A nanobody against an Achromobacter HEAT repeat-containing protein

The starting design is a 112-residue nanobody that sits against a largely helical surface of a HEAT repeat-containing protein from Achromobacter sp. MFA1 R4. The target sequence may be just one domain of that protein. All structures and binding outcomes here are computational estimates, and none has been measured.

Target: MANLYTKSEIERLLGSTDRSVVADALLNLCFNSDDPEWILDKCIQAIKDGGDDEIKGLAITCIGHVARMHKRIDRNRVMPILDRELDNPVLSGRAQDALDDIDQFVE

Starting nanobody: EVQLVESGGGLVQAGGSLRLSCVASGITDGLIAMAWYRQPPGNERDWVATIFGDFTMYADSVKGRFTVSRDNAKNTLYLQMNSLEPEDTATYYCWDYGRNIWGQGTLVTVSS

Predicted starting complex, target first:
């Protein structure tokens, strides 16, 4: 049975050196929290901390999900992050998809 | 009621291939974020692969051999498993992150 994690447990798991643990934590926080500002905080932190494009890509996709589900996002916090990743050839497609989600779903 | 049902498991020789399916029933909004897990005999459940939108990620032990995909027209998650090894022997489960549900599992046995 899958674990439902507290915010404290998620934050501990996000500090793991095991990429699969970090990815699982990001997916859990993205889908299982009703606190979009906290979700956004953790996604931004994962993008800023990451040297791992796979984890960054997942966090970017999670930002798009916040836009779709919660209809509100702090553009001042997220736009500089996504704009920077447009310059990353590995992540530019994902960054553009998240920007498109913000344009389409955020009121 | 939403249910996930895995199929496609069986006995296969090392080097062989299998394609697992996970069919979701009772859903109206598609498969958004899904994963495959596996439980080797006598061991804990290990993560295998995740798909979320166009994002995919694989455990290092299966990278290059396994491919996760989905067909939302059929509400089906797939795991294509190539170059199978005895260490891949496990019961394989699908997981739905958005709905917090597991499938019942399908057994894969890889003989040497």
């Amino acid at each position: 049975m899958a674990n439902l994690y507290t915010k404290s447990e998620i934050e501990r798991l996000l500090g793991s050196t095991d990429r699969s643990v970090v990815a699982d934590a990001l997916l859990n926080l993205c889908f299982n929290s009703d606190d979009p500002e906290w979700i956004l905080d953790k996604c931004i932190q994962a993008i800023k901390d990451g040297g791992d494009d796979e984890i960054k890509g997942l966090a970017i996709t999670c930002i798009g999900h916040v836009a779709r589900m919660h209809k509100r996002i702090d553009r001042n916090r997220v736009m500089p992050i996504l704009d920077r990743e447009l310059d990353n050839p590995v992540l530019s497609g994902r960054a553009q998809d998240a920007l498109d989600d913000i344009d389409q779903f955020v009121e | 009621e939403v249910q996930l049902v895995e199929s496609g498991g069986g006995l296969v020789q090392a080097g062989g291939s299998l394609r697992l399916s996970c069919v979701a029933s009772g859903i109206t909004d598609g498969l958004i974020a899904m994963a495959w897990y596996r439980q080797p005999p006598g061991n804990e459940r290990d993560w295998v692969a995740t798909i979320f939108g166009d994002f995919t990620m694989y455990a290092d032990s299966v990278k290059g051999r396994f491919t996760v995909s989905r067909d939302n027209a059929k509400n089906t998650l797939y795991l294509q498993m190539n170059s199978l090894e005895p260490e891949d022997t496990a019961t394989y489960y699908c997981w739905d992150y958005g709905r917090n549900i597991w499938g019942q599992g399908t057994l894969v046995t890889v003989s040497s």

Numbering runs sequentially along each chain, with no antibody scheme. The binder's CDR2 lays Phe52 against target Leu27, Cys30, Phe31, Leu58, Thr61, Cys62 and His65, while binder Phe55 and Met57 extend the contact toward target Glu54 and Arg19. CDR1 rests Ile32 and Ala33 on target Phe31. In CDR3, Tyr97 hydrogen bonds to target Asp24, and Trp95 joins framework Trp102 at the target's N-terminus. Each new design is compared with the working design, the best so far.

The design with p.Phe52Ile/p.Asn100Glu scores about level with the start, which stays the working design. Of the phenylalanine's partners, Ile52 keeps only target Phe31, and Glu100 gives up the CDR3 hydrogen bond to target Asn32. The nanobody shifts, bringing framework Tyr37 against target Leu4, Asp24 and Asn28, which may offset the losses.

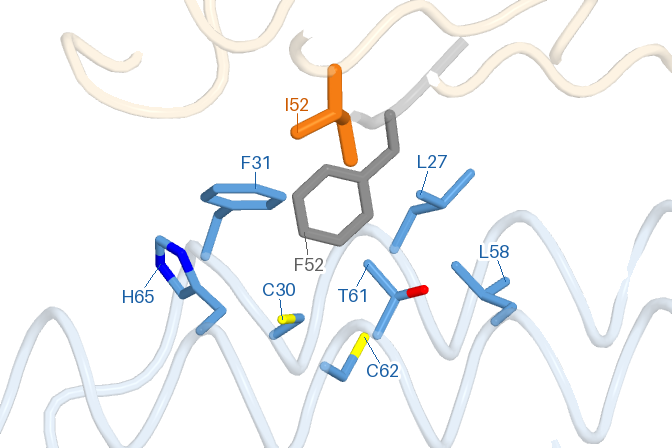
The p.Phe52Ile replacement near target Leu27, Phe31 and His65, with the old side chain gray, the new one orange and target residues blue. Here and below, any dashes link polar atoms that lie close in one sampled model; the text goes by what most predictions agree on, which may be fewer bonds.

With p.Ala33Lys in CDR1, predicted binding is far weaker. Alanine lies against target Phe31, whereas the lysine design cannot be placed with confidence. A long, charged side chain probably has no room beside that ring.

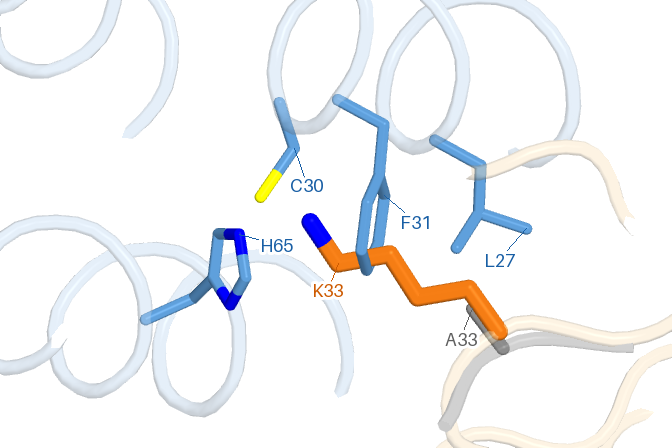
The p.Ala33Lys variant laid onto the earlier pose, near target Leu27, Cys30, Phe31 and His65.

The replacement p.Phe52Met leaves predicted binding essentially unchanged and is not kept. Methionine loses target Cys30 and Leu58 but still reaches Leu27, Phe31, Thr61, Cys62 and His65. A flexible hydrophobic chain can apparently stand in for the ring.

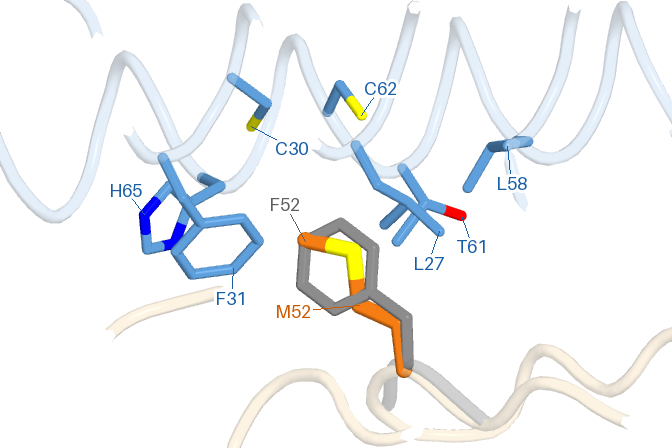
The p.Phe52Met replacement among target Leu27, Phe31, Leu58, Thr61 and His65.

Next, p.Tyr97Ile scores below the working design. Tyrosine both covers target Leu27 and Phe31 and hydrogen bonds to Asp24, while isoleucine retains only Phe31. Binder Phe52 also loses target Leu27 and Cys30. The shorter, nonpolar side chain seems unable to span the hydrophobic patch and the acid beside it.

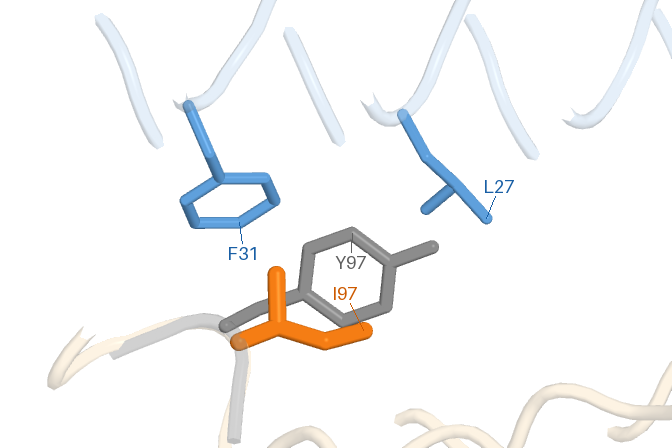
The p.Tyr97Ile replacement near target Leu27 and Phe31, with the old binder laid onto the new pose.

In CDR2, p.Asp54Glu makes no appreciable difference to the score. The binder's aspartate sits near target Asp97, a pairing of like charges. The glutamate design loses that close approach and makes a backbone hydrogen bond with target Arg94, but this brings no advantage and Asp54 stays.

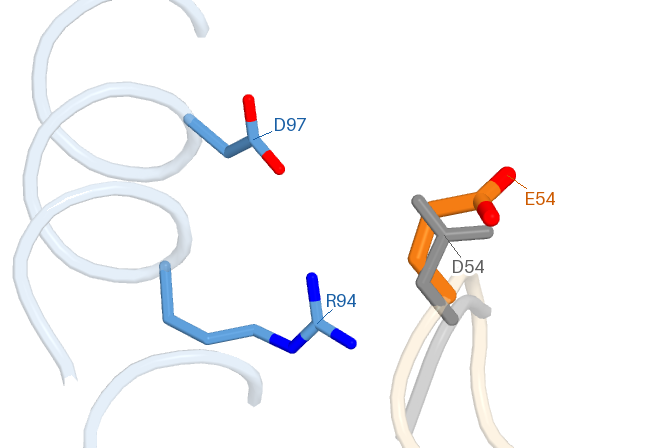
The p.Asp54Glu replacement beside target Arg94 and Asp97.

Predicted binding is weaker with p.Met57Asn. The binder's methionine lies along target Arg19, Ala23 and Glu54, and asparagine trades these contacts for a hydrogen bond to target Ser20. That bond is probably poor compensation for the nonpolar surface lost.

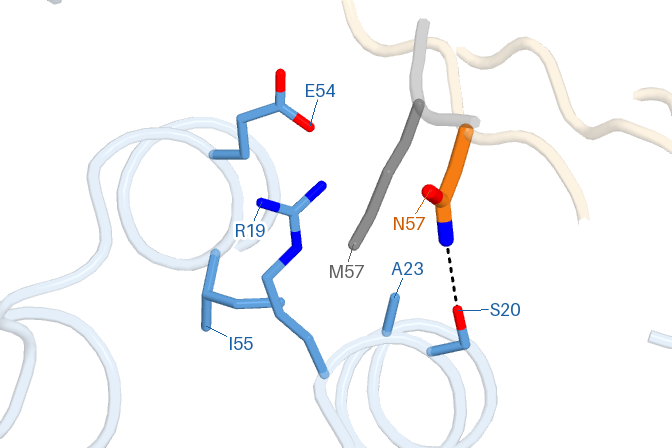
The p.Met57Asn replacement near target Arg19, Ser20, Ala23 and Glu54.

The CDR3 pair p.Tyr97Arg/p.Gly98Ala scores on a par with the working design and is set aside. Arginine forms a salt bridge with target Asp24 and still covers Leu27 and Phe31, plausibly doing both of tyrosine's jobs. Ala98 adds contact with target Phe31, while binder Asn100 loses its hydrogen bond to target Asn32.

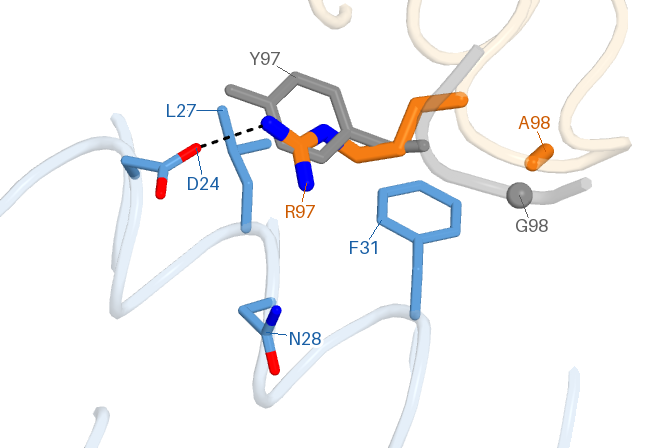
The p.Tyr97Arg/p.Gly98Ala replacements near target Asp24, Leu27, Asn28 and Phe31.

With p.Gly53Glu/p.Asn100Gln, the design scores above the start and becomes the working design. Glycine has no steady partner, but Glu53 reaches target Arg68 in a salt bridge. Gln100 rests against target Asn32 in place of the old hydrogen bond, and binder Asp54 now pairs with target Arg94. Better charge matching along CDR2 could explain the gain, though neither replacement is tested alone.

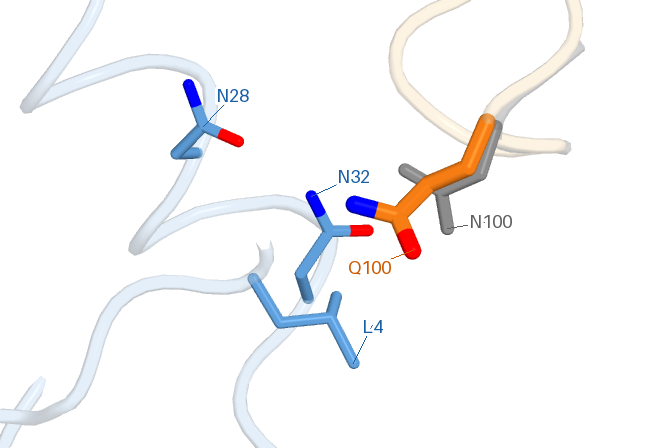
The p.Asn100Gln replacement near target Leu4, Asn28 and Asn32.

On this background, p.Met57Arg scores far below the working design. Arginine keeps methionine's contact with target Arg19, loses Ala23 and Ile55, and adds a hydrogen bond to Ser20 and a salt bridge to Glu54. Meanwhile, binder Asp54 and Asp60 lose their salt bridges to target Arg94 and Arg19, respectively. These losses, with a positive charge now beside target Arg19, may outweigh the new bonds.

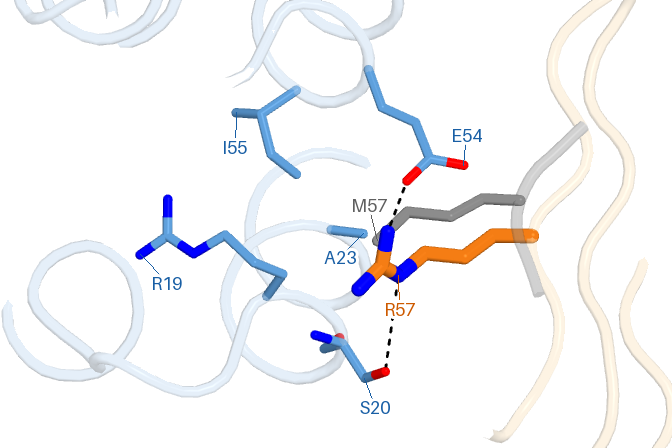
The p.Met57Arg replacement among target Arg19, Ser20, Ala23, Glu54 and Ile55.

Combining p.Phe55Leu/p.Tyr97Phe gives weaker predicted binding. Leu55 holds target Leu58 and Arg94 but lets go of Glu54 and Gly57. Phe97 keeps target Leu27 and Phe31 but lacks the hydroxyl that bonds to Asp24. That missing bond would fit the earlier isoleucine result, although either replacement could contribute.

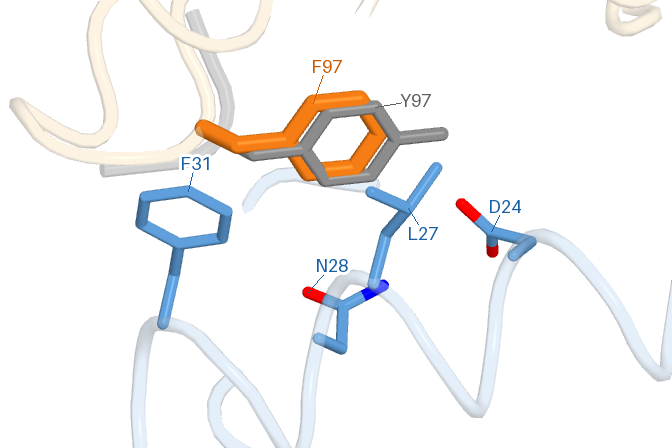
The p.Tyr97Phe replacement near target Asp24, Leu27, Asn28 and Phe31.

For p.Glu53Phe/p.Gly98Tyr, the score is much the same, and the pair is not adopted. Phe53 leans on target Arg68 in place of the salt bridge. Where glycine only grazes the surface, Tyr98 meets target Phe31 and hydrogen bonds to His65. However, binder Phe52 loses target Leu58 and Cys62, so gains and losses may cancel.

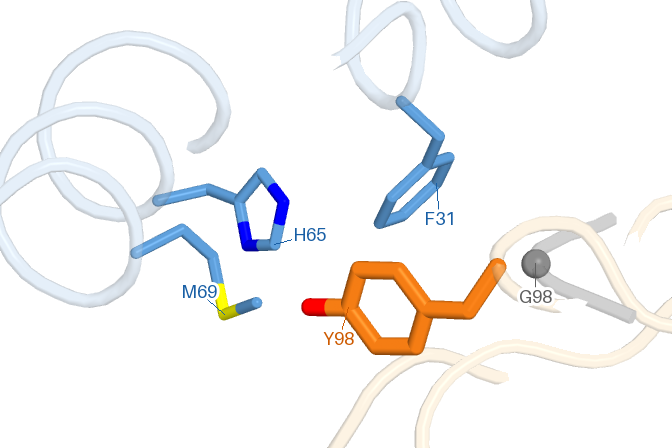
The p.Gly98Tyr replacement beside target Phe31, His65 and Met69.

The CDR2 replacement p.Thr56Ile gives stronger predicted binding and is carried forward. Threonine only skims target Glu54 and Arg94, and isoleucine only Glu54. Elsewhere, binder Tyr97 gains target Asn28, while binder Phe55 loses target Arg94 and binder Asp60 its salt bridge to target Arg19. These contacts do not explain the improvement.

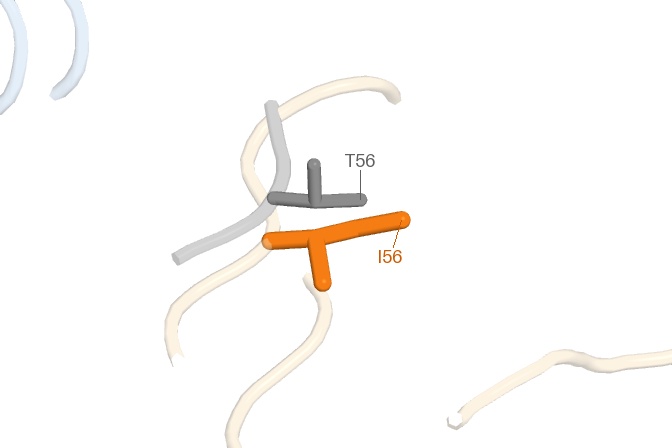
The p.Thr56Ile replacement, with no target residue close enough to be drawn.

With p.Asp54Gly/p.Phe55Leu, the score holds roughly steady and the working design stands. Glycine drops the backbone hydrogen bond that Asp54 now makes with target Arg94, and Leu55 keeps target Leu58 while exchanging Glu54 for Arg94. The nanobody also shifts, bringing its Tyr37 onto target Leu4 and Asp24, so this says little about either replacement in the original orientation.

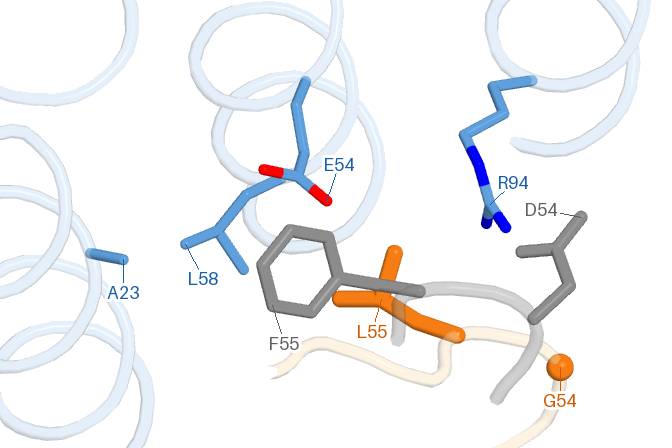
The p.Asp54Gly/p.Phe55Leu replacements near target Ala23, Glu54, Leu58 and Arg94.

Predicted binding is much weaker for p.Tyr97Glu. Glutamate touches target Leu27 and Phe31 and hydrogen bonds to Asn32, but it puts a negative charge near target Asp24, where tyrosine made a hydrogen bond. Repulsion is the likely cost, consistent with arginine being tolerated here in an earlier pair.

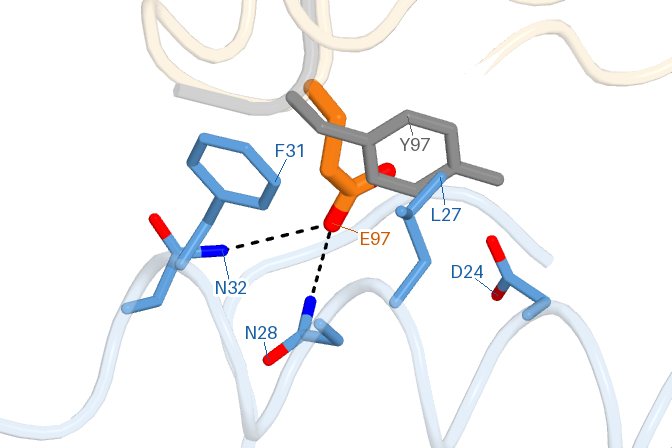
The p.Tyr97Glu replacement among target Asp24, Leu27, Asn28, Phe31 and Asn32.

Also in CDR3, p.Trp95Tyr scores below the working design. Tryptophan rests on target Ala2, whereas tyrosine meets Asn3, and binder Glu53 loses its contact with target Thr61. The larger ring may suit the target's N-terminal loop better, though this is the only substitute tried.

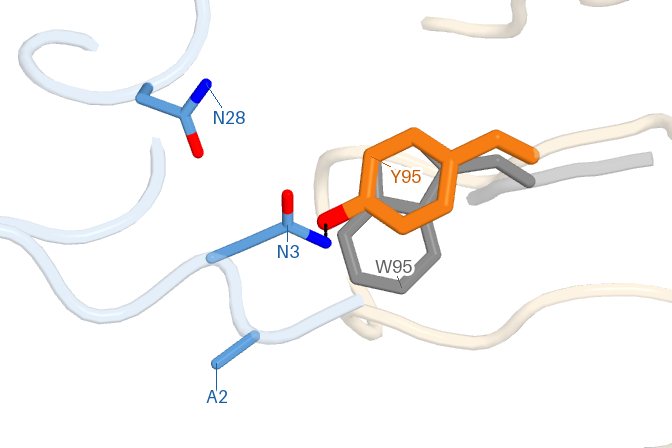
The p.Trp95Tyr replacement near target Ala2, Asn3 and Asn28.

Introducing p.Phe52Tyr weakens predicted binding. The ring keeps target Leu27, Phe31, Leu58 and Thr61, and the hydroxyl adds a hydrogen bond to target Arg68, so the contacts alone do not account for the drop. One possibility is that a polar group is costly to accommodate in this mostly nonpolar site.

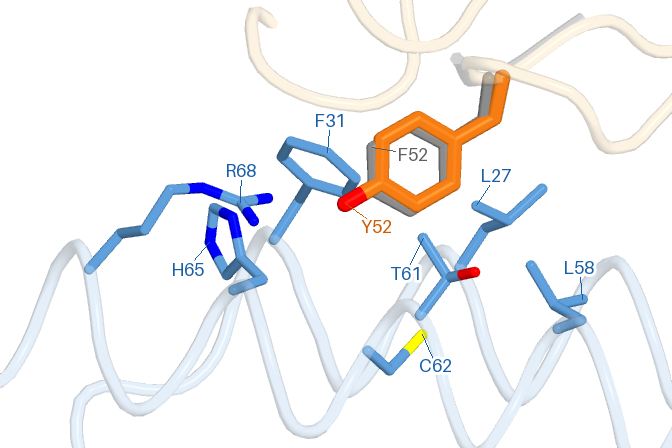
The p.Phe52Tyr replacement among target Leu27, Phe31, Leu58, Thr61 and Arg68.

The design carrying p.Asp54Lys scores above the working design and takes its place. In exchange for aspartate's backbone hydrogen bond, lysine lies along target Arg94 and forms a salt bridge with target Asp97. Glutamate and, in a pair, glycine brought no gain here, which suggests that the benefit comes from a positive charge reaching that acid.

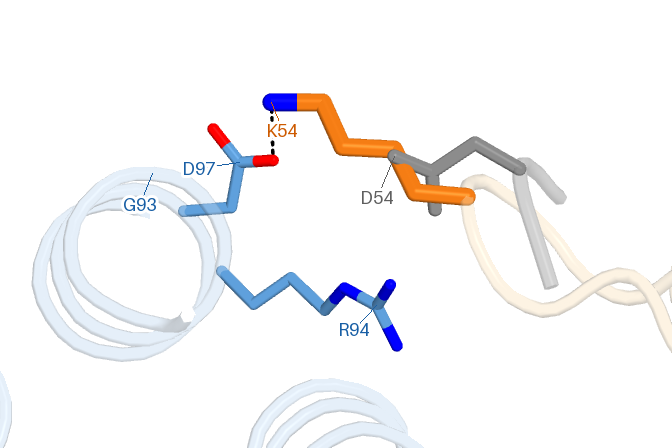
The p.Asp54Lys replacement beside target Gly93, Arg94 and Asp97.

With p.Phe52Gln, the design scores far below the working design. Glutamine retains only target Phe31, losing Leu27, Leu58, Thr61, Cys62 and His65. The nanobody shifts, and its Lys54 comes away from target Arg94. Isoleucine lost similar contacts without a penalty, in a pair on the starting background, so glutamine's polarity may matter beyond the lost packing.

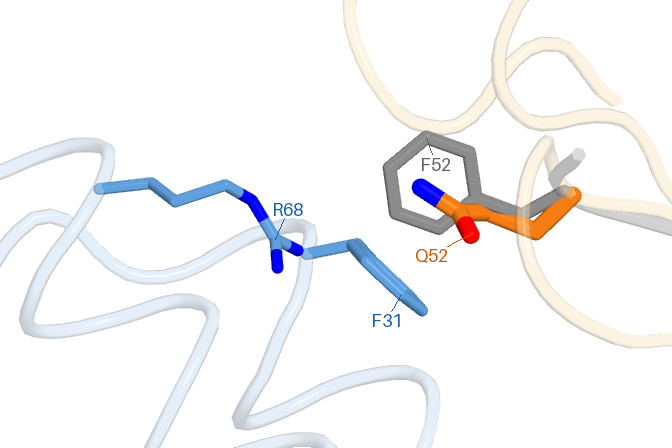
The p.Phe52Gln replacement near target Phe31 and Arg68, with the old binder laid onto the new pose.

The pair p.Phe52Gly/p.Tyr97Arg makes predicted binding far weaker. Both original rings cover target Leu27 and Phe31, and without them no reliable arrangement of the complex emerges. Since Arg97 was tolerated alongside Ala98, removal of the Phe52 side chain is the likelier cause, though it is not isolated here.

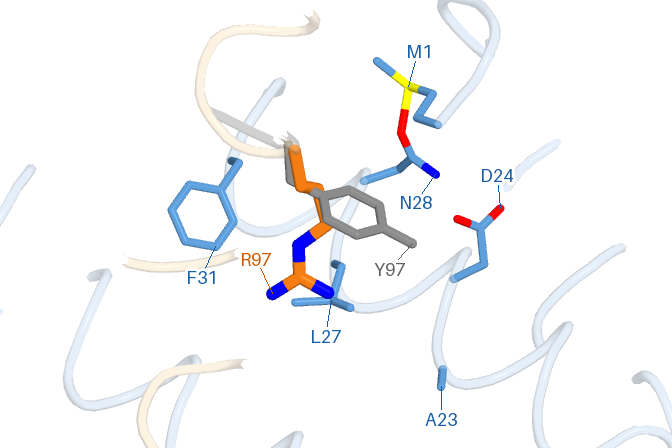
The p.Tyr97Arg replacement near target Asp24, Leu27, Asn28 and Phe31, with the variant laid onto the earlier pose.

The best design overall carries p.Gly53Glu/p.Asp54Lys/p.Thr56Ile/p.Asn100Gln. It scores far above the start, and its interface is predicted with confidence.

Final nanobody: EVQLVESGGGLVQAGGSLRLSCVASGITDGLIAMAWYRQPPGNERDWVATIFEKFIMYADSVKGRFTVSRDNAKNTLYLQMNSLEPEDTATYYCWDYGRQIWGQGTLVTVSS

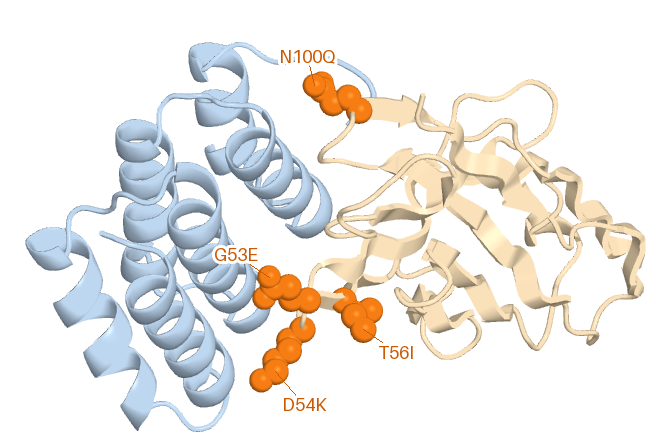
The whole final complex, with the target pale blue, the binder pale orange and side chains that differ from the start as orange spheres.

The predictions favor a binder that covers the target's hydrophobic patch around Leu27, Phe31 and Leu58. Binder position 52 wants a sizeable nonpolar side chain, with phenylalanine or methionine keeping broad contact. Position 97 suits tyrosine, or perhaps arginine, to cover the patch while bonding to target Asp24. Around these, the models favor keeping the binder's small Ala33, its Met57 beside target Arg19 and its Trp95 on target Ala2.

The predicted gains come at the edges, most clearly from binder Lys54 facing target Asp97. Binder Ile56 helps for no evident reason, and Glu53 and Gln100 are supported only as a pair, with Glu53 finally resting on target Thr61 rather than bridging to Arg68. On the binder, the predictions argue against lysine at 33, polar side chains or probably glycine at 52, asparagine or arginine at 57, and an acid or a short nonpolar residue at 97. At positions 52 and 57, a new hydrogen bond or salt bridge does not make up for giving up a nonpolar side chain.